Tuning a nanobody against a Sphingobium acyl carrier protein

Target, the acyl carrier protein: MARGGDIGMADVAALFADVFGIPAETVESATSADDVGTWDSMGHLVLIQTIEERFRITLEMNEMFEIVDAGSALTVLQRHGASGHA

Starting binder, a 125-residue nanobody: QVQLQESGGGLVQPGGSLRLSCAASGFILDIDLMGWFRQAPGKEREFVAASGTIGGRTNYADSVKGRFTISTDNAKNTVYLQMNSLNSGDTAVYYCAAKIFEPRPGGRQSLKNYWGQGTQVTVSS

The site was largely helical, with hydrophobic target residues (Leu45, Met61, Met64, Phe65) alongside polar ones (Asp34, Asp40, Ser41, His44). At the start, the binder's CDR1, CDR2 and framework covered much of the hydrophobic part, while CDR3 reached from target Phe65 across to Asp34.

No experiment backs any of this: both the structures and the binding outcomes were computed. Numbering runs sequentially along each chain, with no antibody scheme. Mutations are always in the binder, and each design was built on and compared with the baseline, meaning the best design up to that point.

1. The first design was G55V+F101Y+R108T, and the predicted call was reduced binding. Val55 in CDR2 gained packing against target Met64. In CDR3, Tyr101 hydrogen-bonded to the backbone of target Asp40 but gave up the packing Phe101 had with target His44, and Thr108 lost the arginine's faint contact with target Asp34. The losses may have outweighed the gains, and the starting sequence remained the baseline.

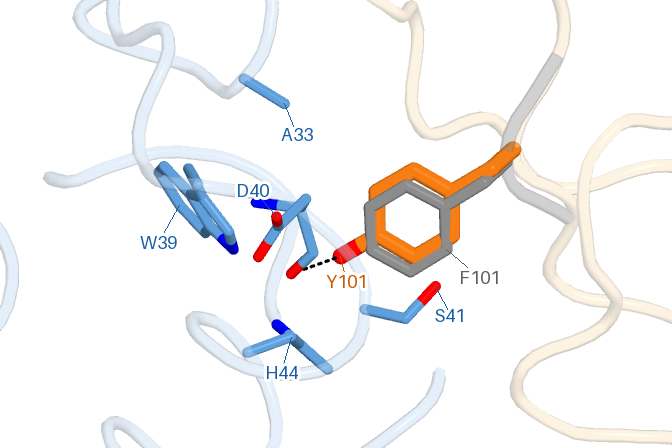
F101Y near target Asp40, Ser41 and His44, with the old side chain gray, the new one orange and target residues blue. Only one of the repeated predictions is pictured each time, with dashes for its possible hydrogen bonds; the discussion ignores those that don't recur across predictions.

2. D30Y+T58Y was expected to leave the complex about as strong as before. Tyr30 in CDR1 still leaned on target Ser41 but lacked the aspartate's hydrogen bond, while Tyr58 in CDR2 only grazed target Met61. Either that bond was worth little here or the tyrosines made up for it. Neither was kept.

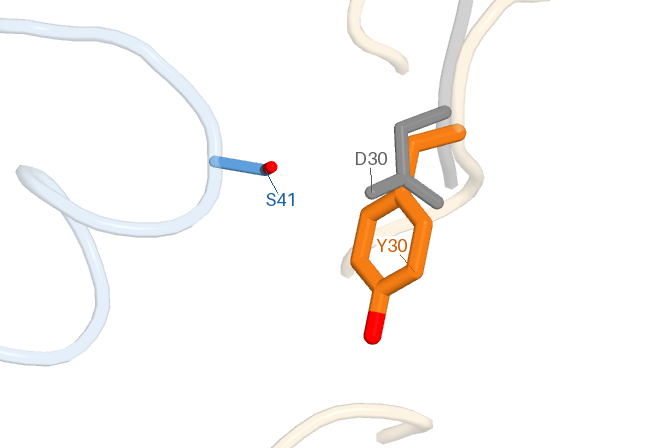
D30Y beside target Ser41.

3. Variant T58V+L111N gave a large predicted affinity loss. The model could not place this binder reliably, so there were no new contacts to read. Thr58 had made no lasting contact, whereas Leu111 in CDR3 had rested against target His44. Putting a polar amide in that packing role is the likelier culprit, though the pair was not separated.

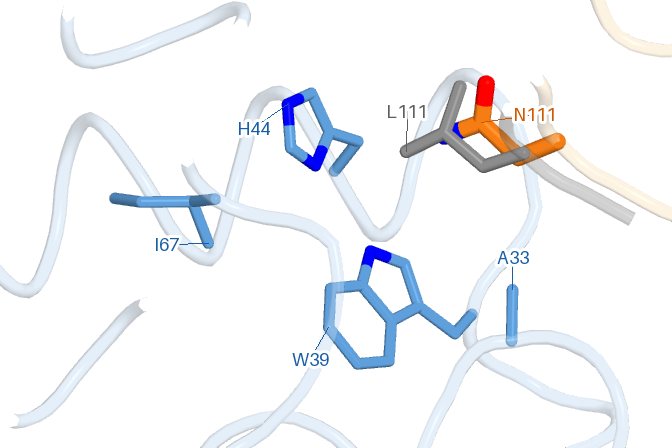
L111N with target Ala33, Trp39, His44 and Ile67.

4. K99L+S110N, both in CDR3, was predicted to improve binding. Lys99 had hydrogen-bonded to the backbone of target Phe65 and Ile67; Leu99 just brushed that mostly nonpolar neighborhood, perhaps avoiding the cost of burying a charge. Ser110 had bonded only to target Asp34, but the longer Asn110, whose amide can donate and accept, reached target Ser32 and the backbone of Ala33 and Asp34. Binder Arg108 also gained a salt bridge to target Asp34, although binder Asp32 lost its bond to target His44. This became the baseline.

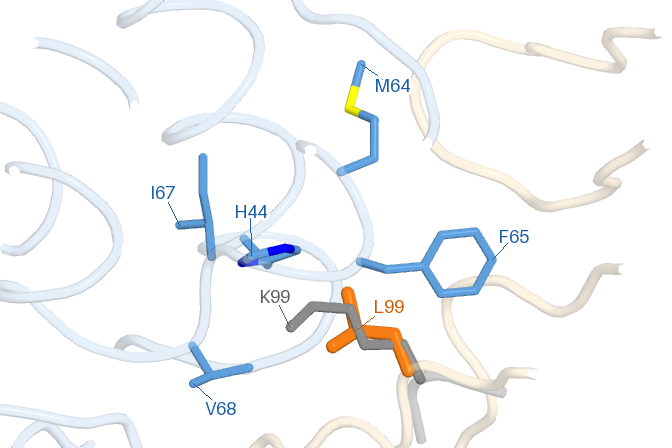
K99L among target His44, Met64, Phe65, Ile67 and Val68.

5. For R57W+N113M, the prediction was weaker binding. Arg57 in CDR2 had no stable partner in this baseline, and Trp57 found target Met61. Met113 in CDR3 packed against target Phe65, which the asparagine had only skimmed. Meanwhile, binder Asn110 lost its bond to the target Ala33 backbone and binder Gln109 came off target Asp40, so the added bulk may have unsettled CDR3.

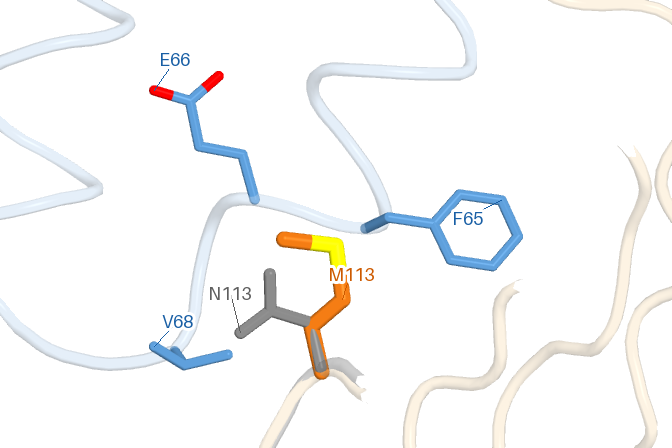
N113M near target Phe65, Glu66 and Val68.

6. L33R+G35H, both in CDR1, was expected to weaken the complex greatly, and no trustworthy arrangement of the two proteins emerged. Leu33 had sat against target Met61, Met64 and Phe65, with Gly35 at the edge of that same phenylalanine. A charge on this greasy patch, or a ring where there had been no side chain, could each have spoiled the fit.

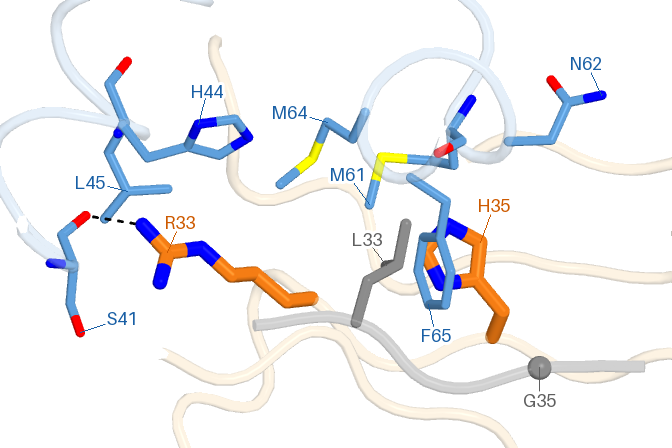
L33R+G35H with target residues including Met61, Met64 and Phe65.

7. Variant I54L+R57W+L99H came with a steep drop in predicted affinity. In CDR2, Leu54 contacted target Ser41 where the isoleucine had contacted Met64, and Trp57 lay against target Met61 and Met64. His99 restored the hydrogen bonds to the target Phe65 and Ile67 backbone that lysine once made, while binder Asn110 again lost target Ala33. These contacts do not explain so large a drop, but regaining those bonds was evidently not enough.

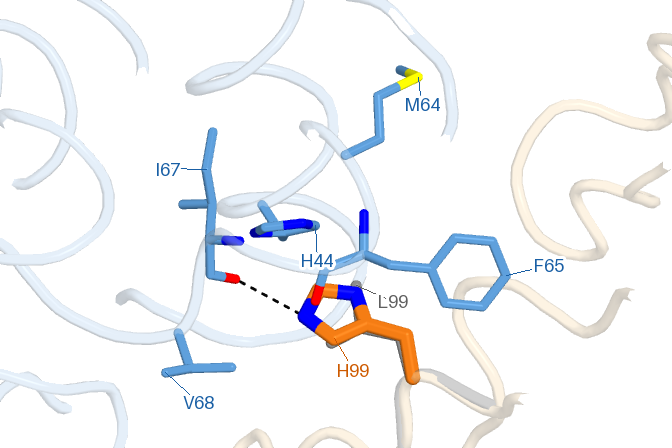
L99H among target His44, Met64, Phe65, Ile67 and Val68.

8. L99I+F101Y was predicted to impair binding severely, and the complex could not be modelled with confidence. Leu99 had fitted loosely near target Phe65, and Phe101 had covered target Trp39, Asp40, Ser41 and His44. The changes were chemically modest, but branching next to the backbone or an extra hydroxyl could have altered how CDR3 sat.

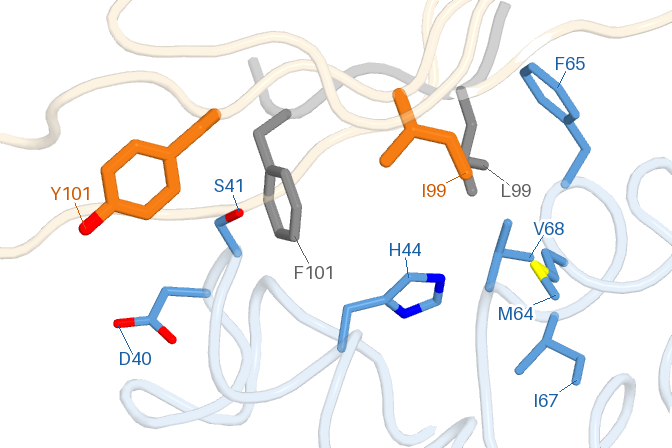
L99I+F101Y with target residues including Asp40, Ser41, His44 and Phe65.

9. Next came M34V+A98Q, with a predicted call of much reduced binding. Position 34 in CDR1 and position 98 in CDR3 were only marginally in touch with target Phe65, before and after. Both usually point into a nanobody's core, so the effect may have come through loop support. Consistent with that, binder Leu33 left target Met61, and binder Gln109 and Asn110 lost contacts with target Asp40 and Ala33, respectively.

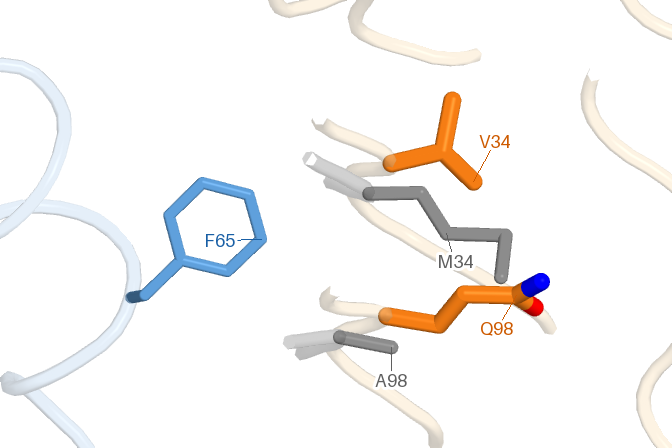
M34V+A98Q near target Phe65.

10. Q109N+N110S+K112E, all in CDR3, was expected to leave a far weaker complex, and gave no dependable binding geometry. Gln109 and Asn110 had both hydrogen-bonded to the backbone of target Asp34, while Lys112 lay just within reach of target Val68. The mutations shortened two polar side chains and brought a negative charge toward an acidic surface. Serine at 110 had allowed a bound model at the start, so that reversion seems unlikely to be the whole story.

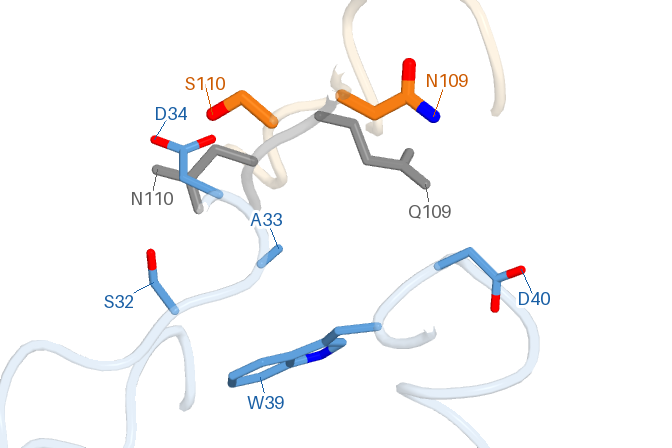
Q109N+N110S with target Ser32, Ala33, Asp34, Trp39 and Asp40.

11. Variant D32H+G52W showed a predicted affinity gain. Asp32 in CDR1 had been left with minimal contact to target His44; His32 hydrogen-bonded to target Ser41 and packed against Ser41, His44 and Leu45. Gly52 in CDR2 had offered no steady contact, whereas Trp52 spread over target Leu45, Met61 and Met64. Both rings appear to have filled unused space, with the indole well suited to the flexible methionines. The pair was carried into the new baseline.

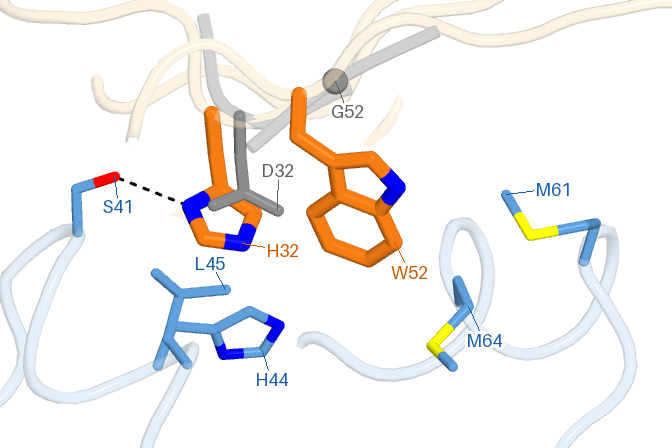
D32H+G52W against target Ser41, His44, Leu45, Met61 and Met64.

12. L33M+R104K was predicted to hurt binding badly. Met33 kept the leucine's contact with target Phe65 but missed Met64. In CDR3, Arg104 had packed against target Asp34 and formed a salt bridge with it, while Lys104 hardly reached it. Lysine keeps the charge but lacks arginine's flat, multi-donor head, which may matter at this carboxylate. Binder Asn110 also lost its bond to target Ala33.

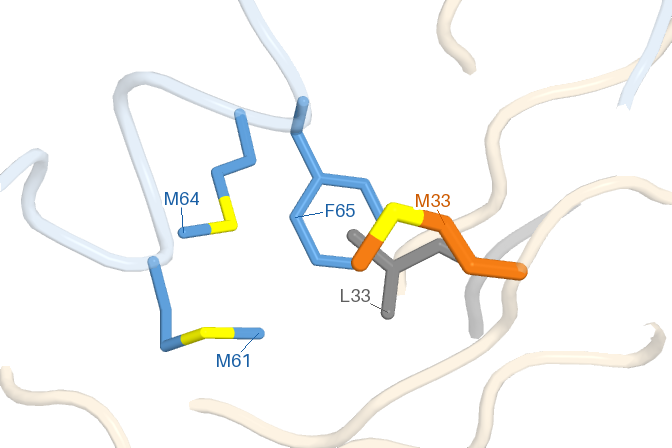
L33M near target Met61, Met64 and Phe65.

13. With L33M+F101W, the predicted call was reduced binding. Met33 again missed target Met64. Trp101 kept the phenylalanine's contacts, added target Ala33 and hydrogen-bonded to target Ser41, but binder Asp30 lost its own bond to that serine and binder Leu111 left target Val68. Since this design and the previous one shared L33M, leucine may simply fit better, although methionine was never tested alone.

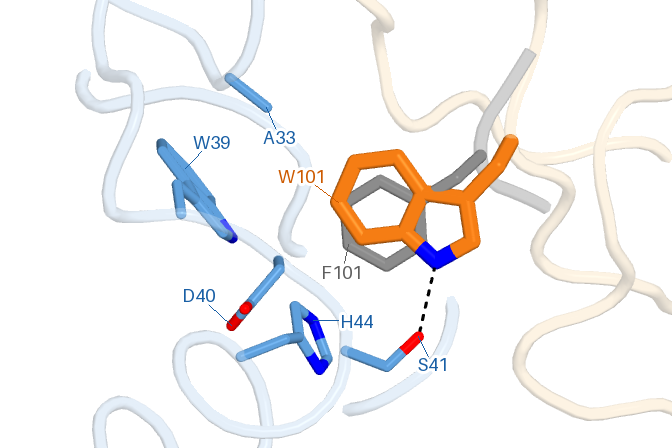
F101W with target Ala33, Trp39, Asp40, Ser41 and His44.

14. N110R+N113K was expected to weaken the complex. Arg110 held no lasting contact, giving up the asparagine's network with target Ser32, Ala33 and Asp34. Lys113 packed against target Phe65 but lost the hydrogen bond that Asn113 made to its backbone in this baseline. Extra positive charge looks attractive against an acidic target, yet these spots seemed to suit short amides that could meet the backbone.

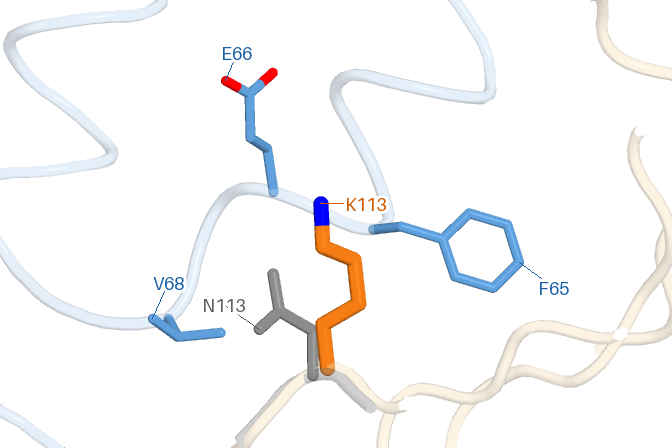
N113K near target Phe65, Glu66 and Val68.

15. Variant L29K+D30E+E102I gave a gain in predicted affinity. Glu30 in CDR1 hydrogen-bonded to target Ser41, just as the aspartate had. Neither position 29 in CDR1 nor 102 in CDR3 held a steady target contact before or after, so the contacts do not account for the result. A more positive net charge or better reach from glutamate might have helped. All three mutations joined the baseline.

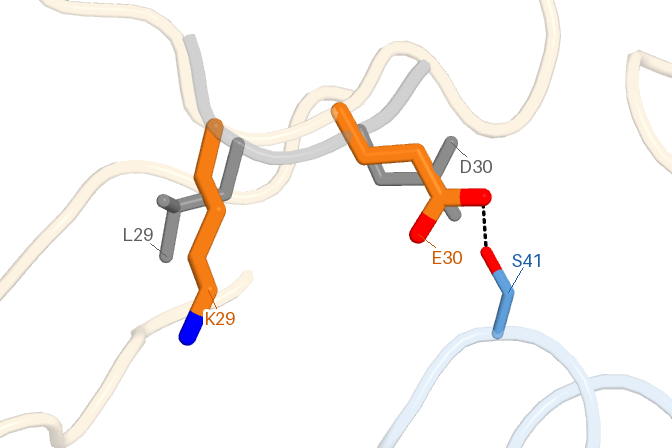
L29K+D30E with target Ser41.

16. M34Q+G35F+N113T was predicted to cut binding sharply, and no convincing bound structure was obtained. Met34 and Gly35 had lain at the fringe of target Phe65, while Asn113 had bonded to its backbone and packed against target Val68. A polar residue in the core, crowding at position 35 or the shorter reach of threonine could each have contributed.

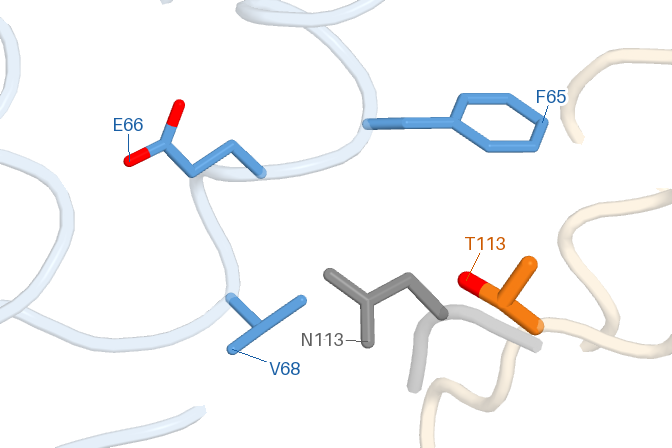
N113T near target Phe65, Glu66 and Val68.

17. For E30D+L33I+Q109N, the predicted call was weaker binding. Asp30 only grazed target Ser41, losing the glutamate's hydrogen bond. Ile33 still packed against target Met64 and Phe65, and Asn109 kept the backbone-to-backbone bond with target Asp34. That made position 30 the visible suspect, although aspartate had managed the bond in earlier baselines and the other two changes cannot be cleared.

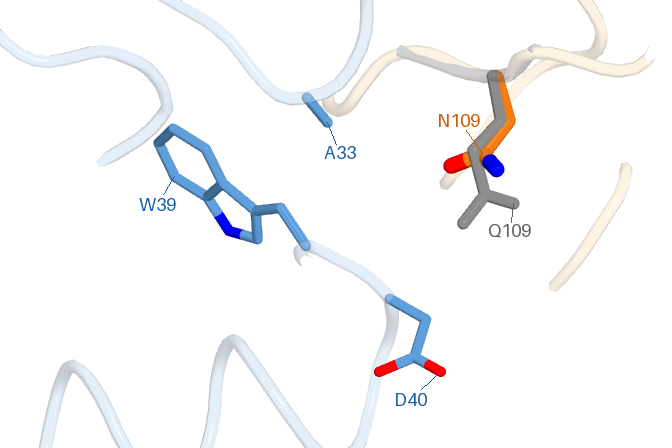
Q109N with target Ala33, Trp39 and Asp40.

18. F101Y+L111K was expected to weaken the complex drastically, and the binder's placement was too uncertain to interpret. Phe101 had rested on target Asp40 and Ser41, and Leu111 on target His44 and Val68. Both replacements added polarity to CDR3 packing positions, and the lysine may have been especially costly to shield from water.

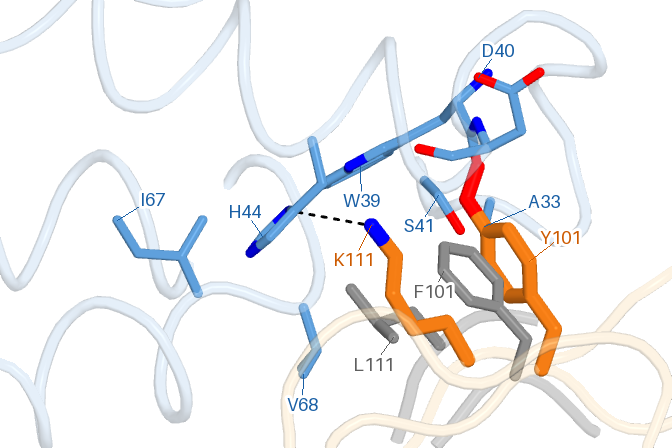
F101Y+L111K with target residues including Asp40, Ser41, His44 and Val68.

19. Variant L33H+F101H+R108N brought a large predicted affinity loss, with no reliable model of the complex. The histidines put polar rings where Leu33 had covered target Met64 and Phe65 and where Phe101 had met target Asp40 and Ser41. Asn108 removed the charge behind the arginine's salt bridge to target Asp34. With three parts of the interface altered together, the blame could not be divided.

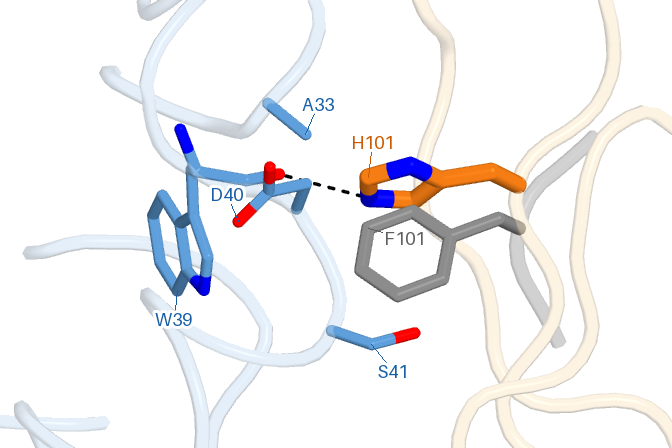
F101H with target Ala33, Trp39, Asp40 and Ser41.

The best overall was design 15, which carried L29K+D30E+D32H+G52W+K99L+E102I+S110N. It was predicted to bind far better than the starting nanobody, with a confidently modelled interface.

Its sequence: QVQLQESGGGLVQPGGSLRLSCAASGFIKEIHLMGWFRQAPGKEREFVAASWTIGGRTNYADSVKGRFTISTDNAKNTVYLQMNSLNSGDTAVYYCAALIFIPRPGGRQNLKNYWGQGTQVTVSS

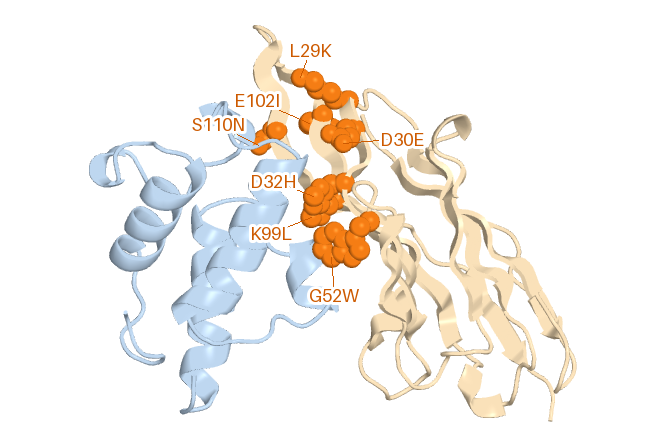
The whole final complex, with the target pale blue, the binder pale orange and side chains that differ from the start as orange spheres.

So what does this target want? Mutations always came in groups, so the preferences at single positions are inferences. Over target Leu45, Met61, Met64 and Phe65, the predictions favored a hydrophobic cover from binder Leu33, Trp52, Ile54 and Leu99, backed by framework Phe37 and Phe47. Around target Asp40, Ser41 and His44, they favored a hydrogen-bonding ring at binder position 32, a long acceptor such as glutamate at 30, and nonpolar packing from Phe101 and Leu111.

At target Asp34, the favored arrangement was binder Arg104 and Arg108 for salt bridges, the backbone of Gln109 for a hydrogen bond, and Asn110 to reach the neighboring target residues. Binder Asn113 supplied another short amide at the backbone of target Phe65.

The predictions argued against polar or charged replacements at binder positions 33 and 111, bulk at 35, tryptophan at 57, and changes to the likely core positions 34 and 98. Every design that replaced binder Phe101 also fared worse, even with another aromatic ring. New contacts generally did not pay in the models when existing ones, especially those near target Asp34, were lost along the way.